Tuning a minibinder against a Subtercola stress-response A/B barrel protein

A surface that mixes oily and charged groups poses a chemical problem: a binder must cover the nonpolar parts without stranding polar ones away from water. This site, on a stress-response A/B barrel domain-containing protein from Subtercola, is such a surface, formed largely by helices with some strand and loop residues. All structures and binding outcomes here are computed, not measured.

The target sequence, possibly one domain of the full protein: MIRHVVTFTLADPSPEKRAEQALFVASQLRSLVGVVHEIIALDVVTDVNATPGNAHVALISDYEDQAALDRYQVHPDHVRVSSSIKPFFAARAAIDFEV

The starting binder, a 94-residue miniprotein: SQLEFFSEFFALLEKLKDAGEKEKEEIKKELKELAKDFFKDDPEIAELIEEFVDEGEDPAAIHVAANAAAAGKSAEQVKEQVDDYENGNNDMNI

The binder's first helix lies against target K17, E20, Q21, F24 and F88. Its fourth and fifth helices cover the target stretch from R80 to F88, and its tail reaches toward target F8, Y72 and R92. Each step mutates the running best and is compared with it.

The first step combines A60->V and Q81->F. Binder A60, in the fourth helix, touches target R80, and binder Q81, in the fifth, rests on target P87. Predicted binding is greatly improved, and this design becomes the running best. V60 keeps the same partner, while F81 covers target K86 as well as P87. An aromatic face plausibly suits the proline ring and the lysine's hydrocarbon stem, though this step cannot divide the credit between the mutations.

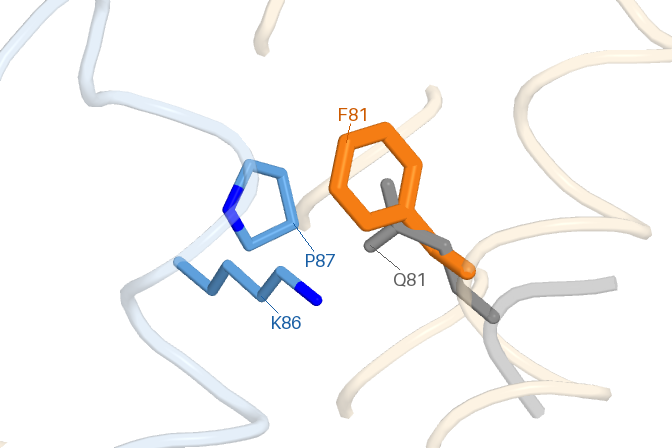
Q81->F beside target K86 and P87, with the old side chain in gray, the new one in orange and target residues in blue. Dashes in these pictures mark polar contacts in a single prediction; only those that persist from model to model count as bonds in the text.

M92->I and N93->D alter the tail, where the methionine lies against target K86, F89 and R92, and the asparagine touches target Q73 and hydrogen-bonds through its backbone to R92. Predicted binding is essentially unchanged, so neither is kept. I92 trades target R92 for S82, and D93 loses Q73 but retains the backbone bond, which may matter more than the side chain.

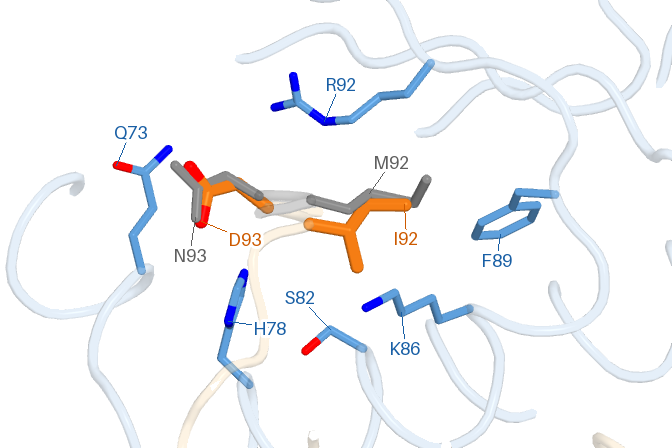
M92->I and N93->D with target Q73, H78, S82, K86, F89 and R92.

The next step pairs H63->L with I94->Y. The histidine, in the fourth helix, hydrogen-bonds to target S84, and the terminal isoleucine nestles among target F8, L29, H78, S82 and I85. The pair is predicted to be tolerated, with no real gain, and the running best stands. L63 touches S84 without the hydrogen bond. Y94 leaves L29 and adds target H4, K86, F89 and R92, so wider contact need not mean a better prediction.

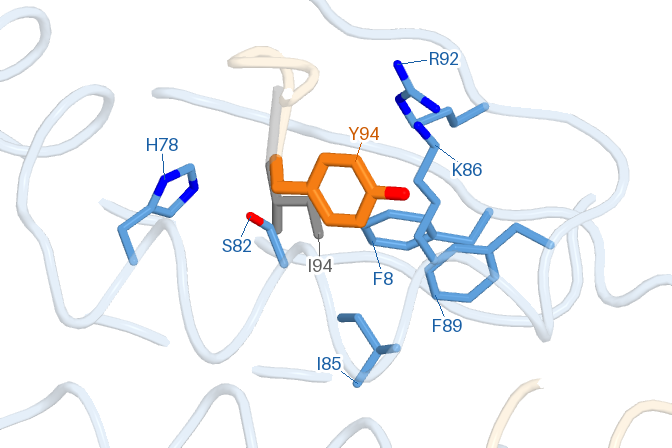
I94->Y with target F8, H78, S82, I85, K86, F89 and R92.

F81->V replaces the ring that covers target K86 and P87. This mutation is predicted to diminish binding sharply and is discarded. The valine loses K86 and only grazes P87, probably because a short, branched side chain cannot span the gap. Being hydrophobic is apparently not enough here.

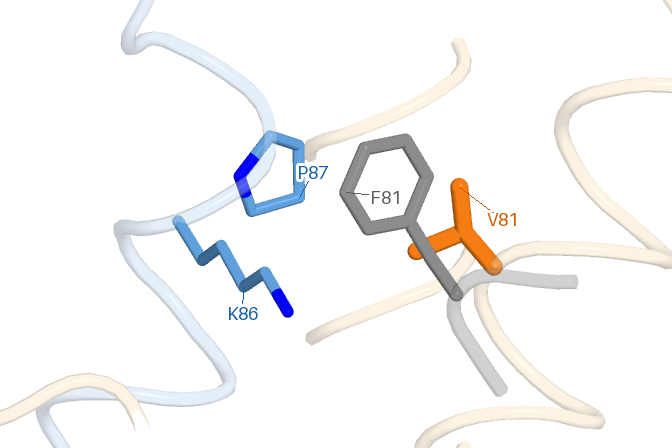
F81->V beside target K86 and P87.

F81->Y changes the same ring, together with Y85->E, one helical turn along, where the tyrosine leans on target S83. The design underperforms badly in silico and is dropped. Both new residues keep their predecessors' partners, although binder H63 loses its hydrogen bond to target S84. The added hydroxyl or the new charge may be costly to shield from water, but the two effects cannot be separated.

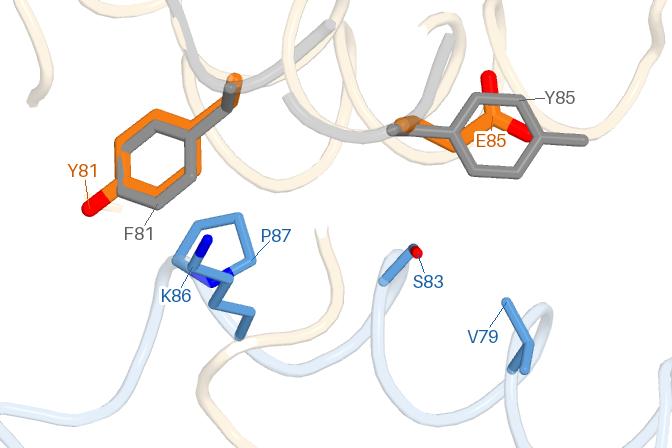
F81->Y and Y85->E with target V79, S83, K86 and P87.

In the first helix, L3->R and F10->Y replace a leucine lying across target E20, L23 and F24 and a phenylalanine that just brushes target Q28. Predicted binding is reduced, and neither mutation stays. Y10 sits more fully against Q28, but R3 keeps only a faint contact with E20, forming no salt bridge. Losing the leucine's nonpolar packing is a plausible cause.

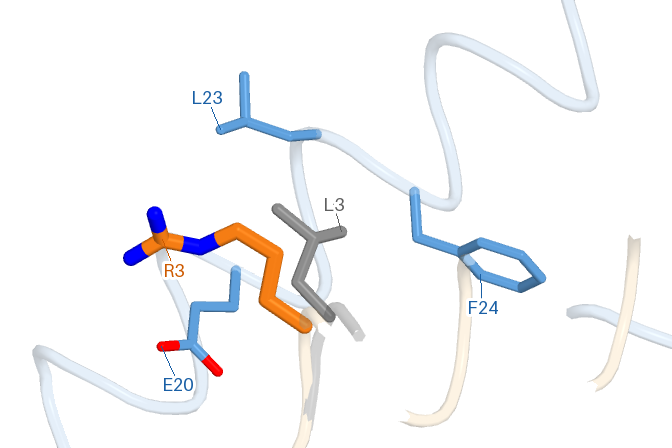
L3->R near target E20, L23 and F24.

A71->G removes a methyl group in the fourth helix that fits against target P87 and F88. The change is expected to reduce affinity greatly and is rejected. Glycine makes only glancing contact with target Q21 and F88. The missing methyl likely leaves a gap in a snug spot, and glycine's flexibility may also weaken the helix.

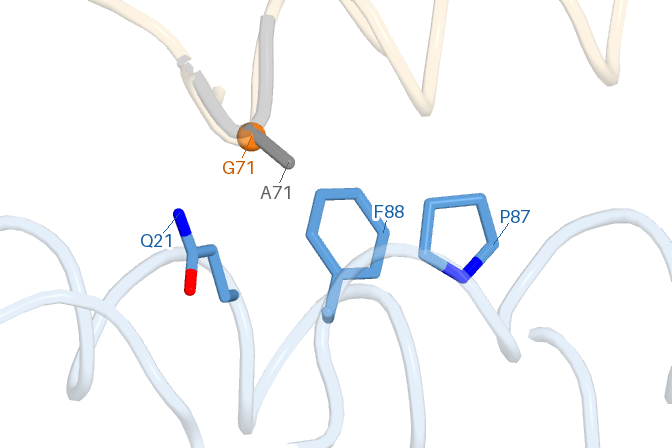
A71->G with target Q21, P87 and F88.

F81->M puts a flexible chain in place of the ring on target K86 and P87. It underperforms in silico, though less severely than valine, and phenylalanine stays. Methionine holds P87 but loses K86. The order of these side chains suggests that both reach and a broad, flat face count at this position.

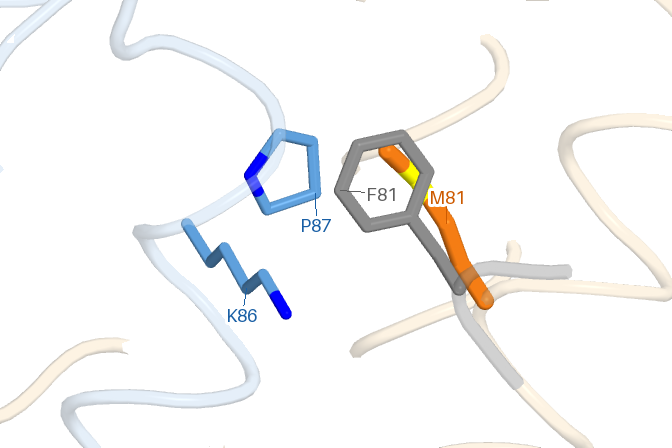
F81->M beside target K86 and P87.

S1->A and Y85->A come next. The N-terminal serine hardly meets target E20, while the tyrosine rests on target S83. Together they are predicted to be damaging and are not carried forward. A1 gains a backbone hydrogen bond to E20, but A85 nearly loses touch with S83. The lost aromatic cover may outweigh the new bond.

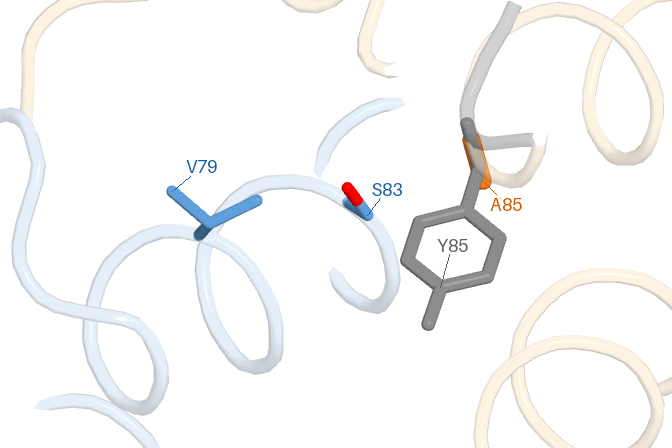
Y85->A near target V79 and S83.

A68->W is combined with F81->Y. Binder A68, in the fourth helix, sits against target P87, which binder F81 also covers along with K86. Predicted binding is severely reduced, and the pair is abandoned. The complex has no reliable modelled arrangement, so there are no new contacts to interpret. Tryptophan may be too large for the space, but F81->Y has now appeared in two poor designs and could share the blame.

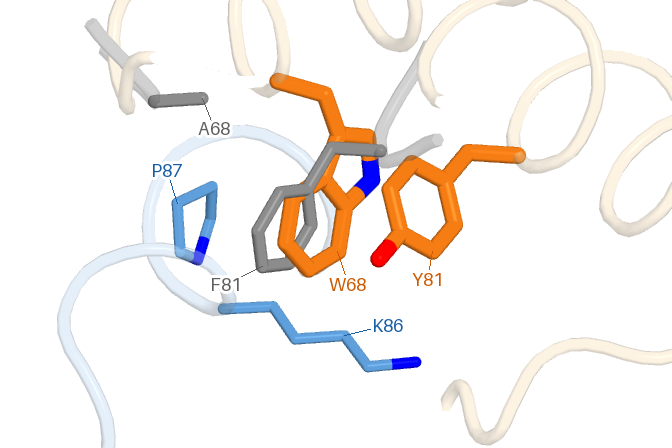
A68->W and F81->Y with target K86 and P87.

Q2->M changes a first-helix glutamine that touches target K17 and Q21 and hydrogen-bonds to E20, Q21 and the backbone of K17. The mutation is predicted to boost binding and joins the running best. Methionine gives up those bonds and settles against target E20, F24 and F88. Neighboring contacts shift too, with binder F6 leaving target Q21 and F88 and binder F10 reaching target R80. Covering aromatic surface is probably worth more here than hydrogen bonds that water can also supply.

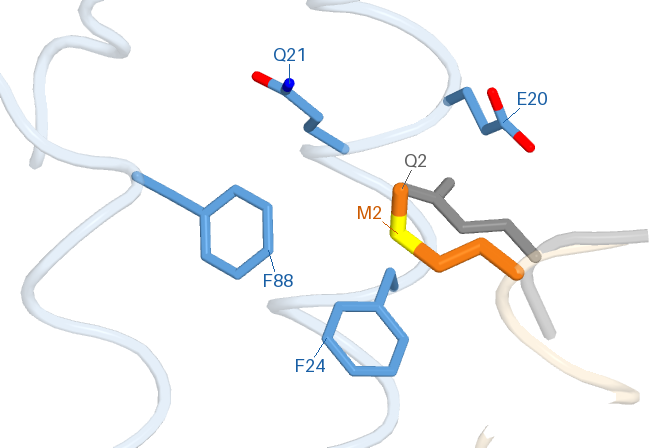
Q2->M with target E20, Q21, F24 and F88, the old binder laid onto the new pose.

The following step makes L3->E and D84->N. In the running best, the leucine lies on target F24, and the fifth-helix aspartate forms a salt bridge with target K86. This design is expected to reduce affinity heavily and is set aside. Neither replacement holds a stable contact with the target. Either loss could be responsible, as glutamate is a poor partner for an aromatic patch and asparagine lacks the charge to pair with lysine.

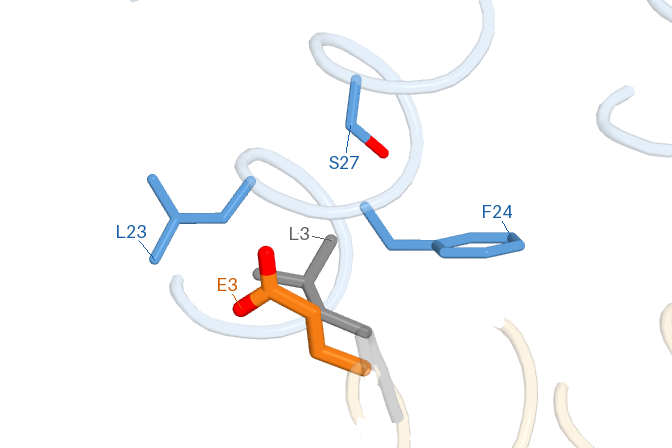
L3->E near target L23, F24 and S27.

N67->Q and A71->Y enlarge two fourth-helix residues. The asparagine fits among target F24, S84 and F88, and the alanine against target P87 and F88. The combination is predicted to be highly damaging, so the running best holds. No dependable bound structure emerges. Crowding is a reasonable guess, and with the glycine result it hints that position 71 has room for a methyl group and little more, though N67->Q may contribute.

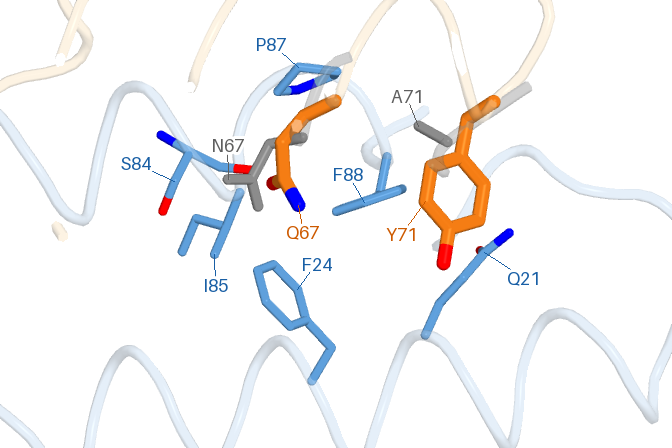
N67->Q and A71->Y with target Q21, F24, S84, I85, P87 and F88.

S7->L mutates a first-helix serine that has no lasting contact with the target. Predicted binding is reduced, and the serine stays. Leucine only skims target F24 and S27, while binder M2 loses F24 and binder F10 moves from target R80 to Q28. The added bulk seems to displace the helix without finding a good seat of its own.

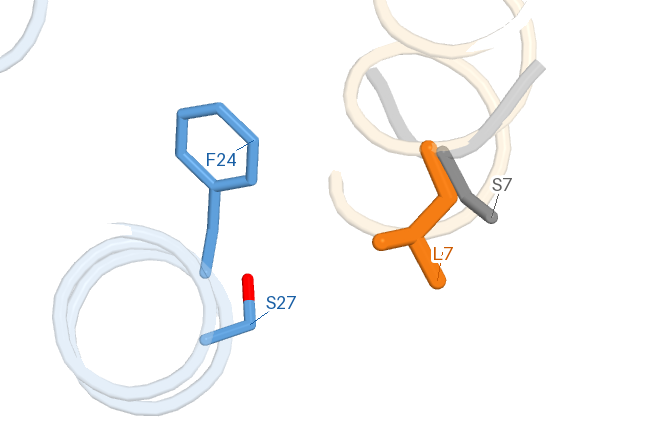
S7->L near target F24 and S27, the old binder laid onto the new pose.

V64->I adds one carbon to a fourth-helix residue that rests on target S83. This mutation is predicted to diminish binding strongly and is not retained. Isoleucine touches target S84 as well as S83, while binder H63 loses its hydrogen bond to S84 and binder N67 gains one to that residue's backbone. A tight fit may be disturbed, but the contacts do not explain so large a drop.

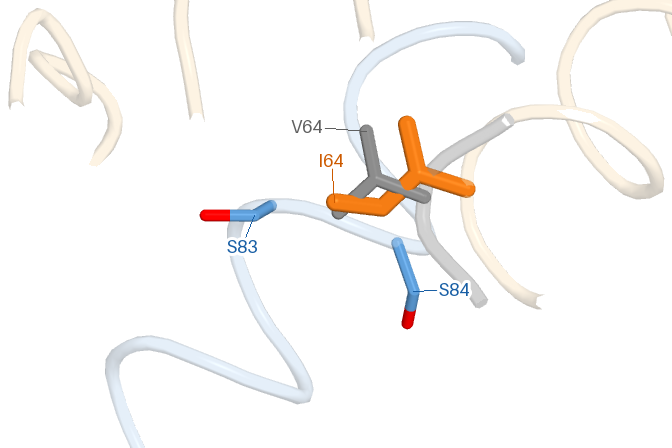
V64->I against target S83 and S84.

Y85->D replaces the tyrosine, which now lies over target V79 and S83. The design underperforms by a wide margin in silico and is discarded. Aspartate hydrogen-bonds to S83 but leaves V79, and binder V60 and V64 lose their packing on target R80 and S83. Since this mutation comes alone, it shows that position 85 matters, probably because the ring both covers the target and helps seat the neighboring helix.

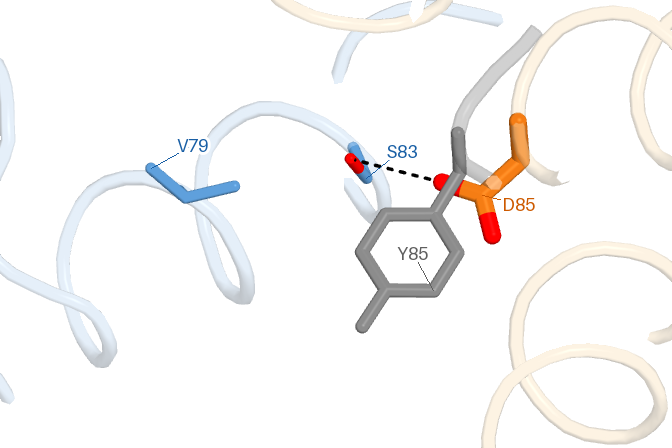
Y85->D near target V79 and S83.

Y85->Q accompanies N90->S, changing the tyrosine on target V79 and S83 and a tail asparagine that hydrogen-bonds to target S82. Predicted binding is much reduced, and both are dropped. Q85 hydrogen-bonds to S83, while S90 loses the S82 bond and scarcely reaches target S83 and K86. The causes are entangled, but every design lacking the ring at position 85 has fared worse, whether its replacement is charged, neutral or small.

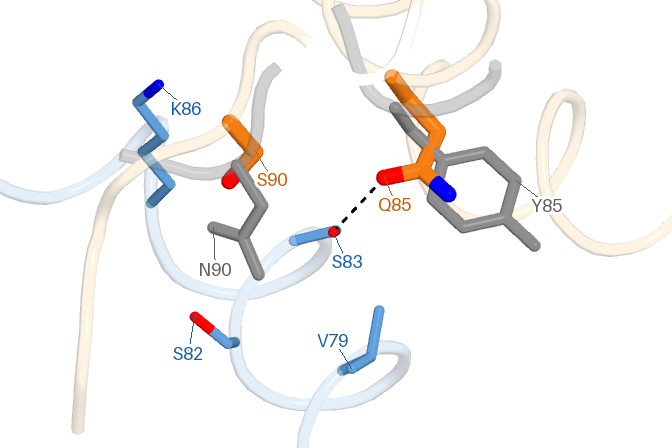
Y85->Q and N90->S with target V79, S82, S83 and K86.

F6->L and I94->A shrink residues at opposite ends of the binder. The phenylalanine lies on target F24. The isoleucine sits among target F8, L29, H78, S82 and I85, with a backbone hydrogen bond to H78. The pair is expected to enhance affinity and becomes the running best. L6 touches target F88 as well as F24. A94 gives up the side-chain packing, and its backbone now bonds to target H4, Y72 and S82. Leucine may fit the aromatic patch better, or alanine may let the chain end settle among polar partners, but neither is tested alone.

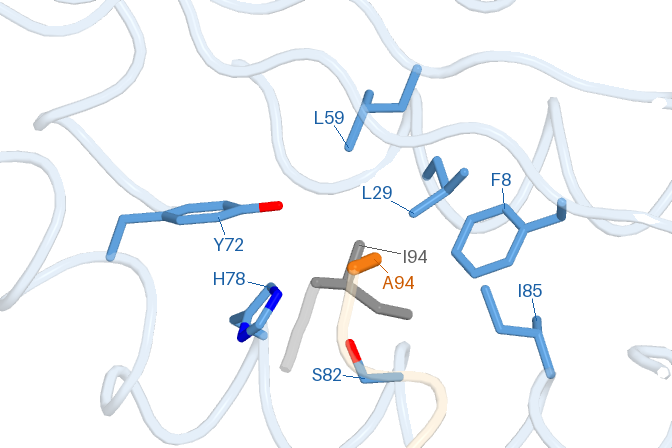
I94->A with target F8, L29, L59, Y72, H78, S82 and I85.

H63->Q replaces a histidine that now touches target S84 without a hydrogen bond. Predicted binding is about the same, and histidine is retained. Glutamine keeps S84 and adds a hydrogen bond to target Q28, perhaps too exposed to water to pay off. Together with the earlier leucine variant, this suggests a permissive position.

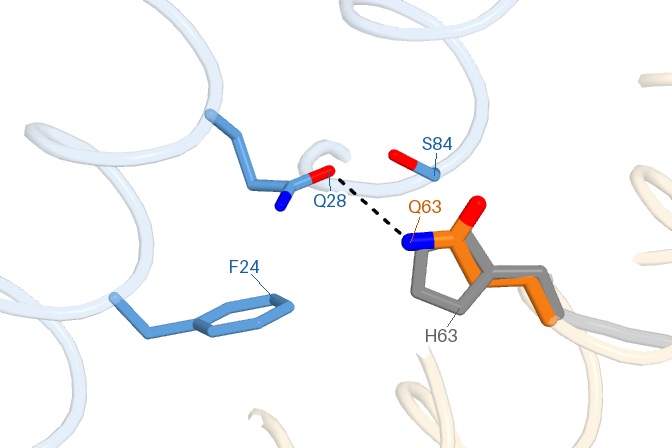
H63->Q with target F24, Q28 and S84.

The best design overall carries Q2->M, F6->L, A60->V, Q81->F and I94->A. It far outperforms the starting binder in silico, and its interface is modelled with confidence.

Its sequence: SMLEFLSEFFALLEKLKDAGEKEKEEIKKELKELAKDFFKDDPEIAELIEEFVDEGEDPVAIHVAANAAAAGKSAEQVKEFVDDYENGNNDMNA

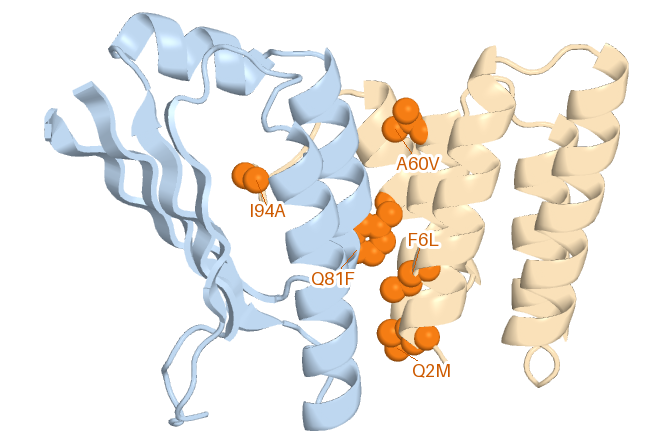
The whole final complex, with the target in pale blue, the binder in pale orange and side chains that differ from the start as orange spheres.

For this target, the predictions favor close nonpolar packing around its F24, P87 and F88. On the binder, that means phenylalanine at 81 to cover target K86 and P87, tyrosine at 85 over target S83, and alanine at 71. The first helix does best with methionine at 2, which ends up against target K17 and Q21, and, on evidence from paired mutations, leucines at 3 and 6 facing target F24. Binder V64 and S7 are best left at their size, as probably are N67 and A68.

The favored design also keeps binder D84 and D91 paired with target K86, binder N90 bonded to target S82, and a tail anchored through its backbone, though none of these is tested in isolation. Binder positions 63 and 92 to 94 appear more forgiving. The predictions argue against shrinking the aromatic residues at 81 and 85, putting glycine at 71, crowding the fourth helix, placing a charge at 3, or trading a well-seated ring for a surface hydrogen bond.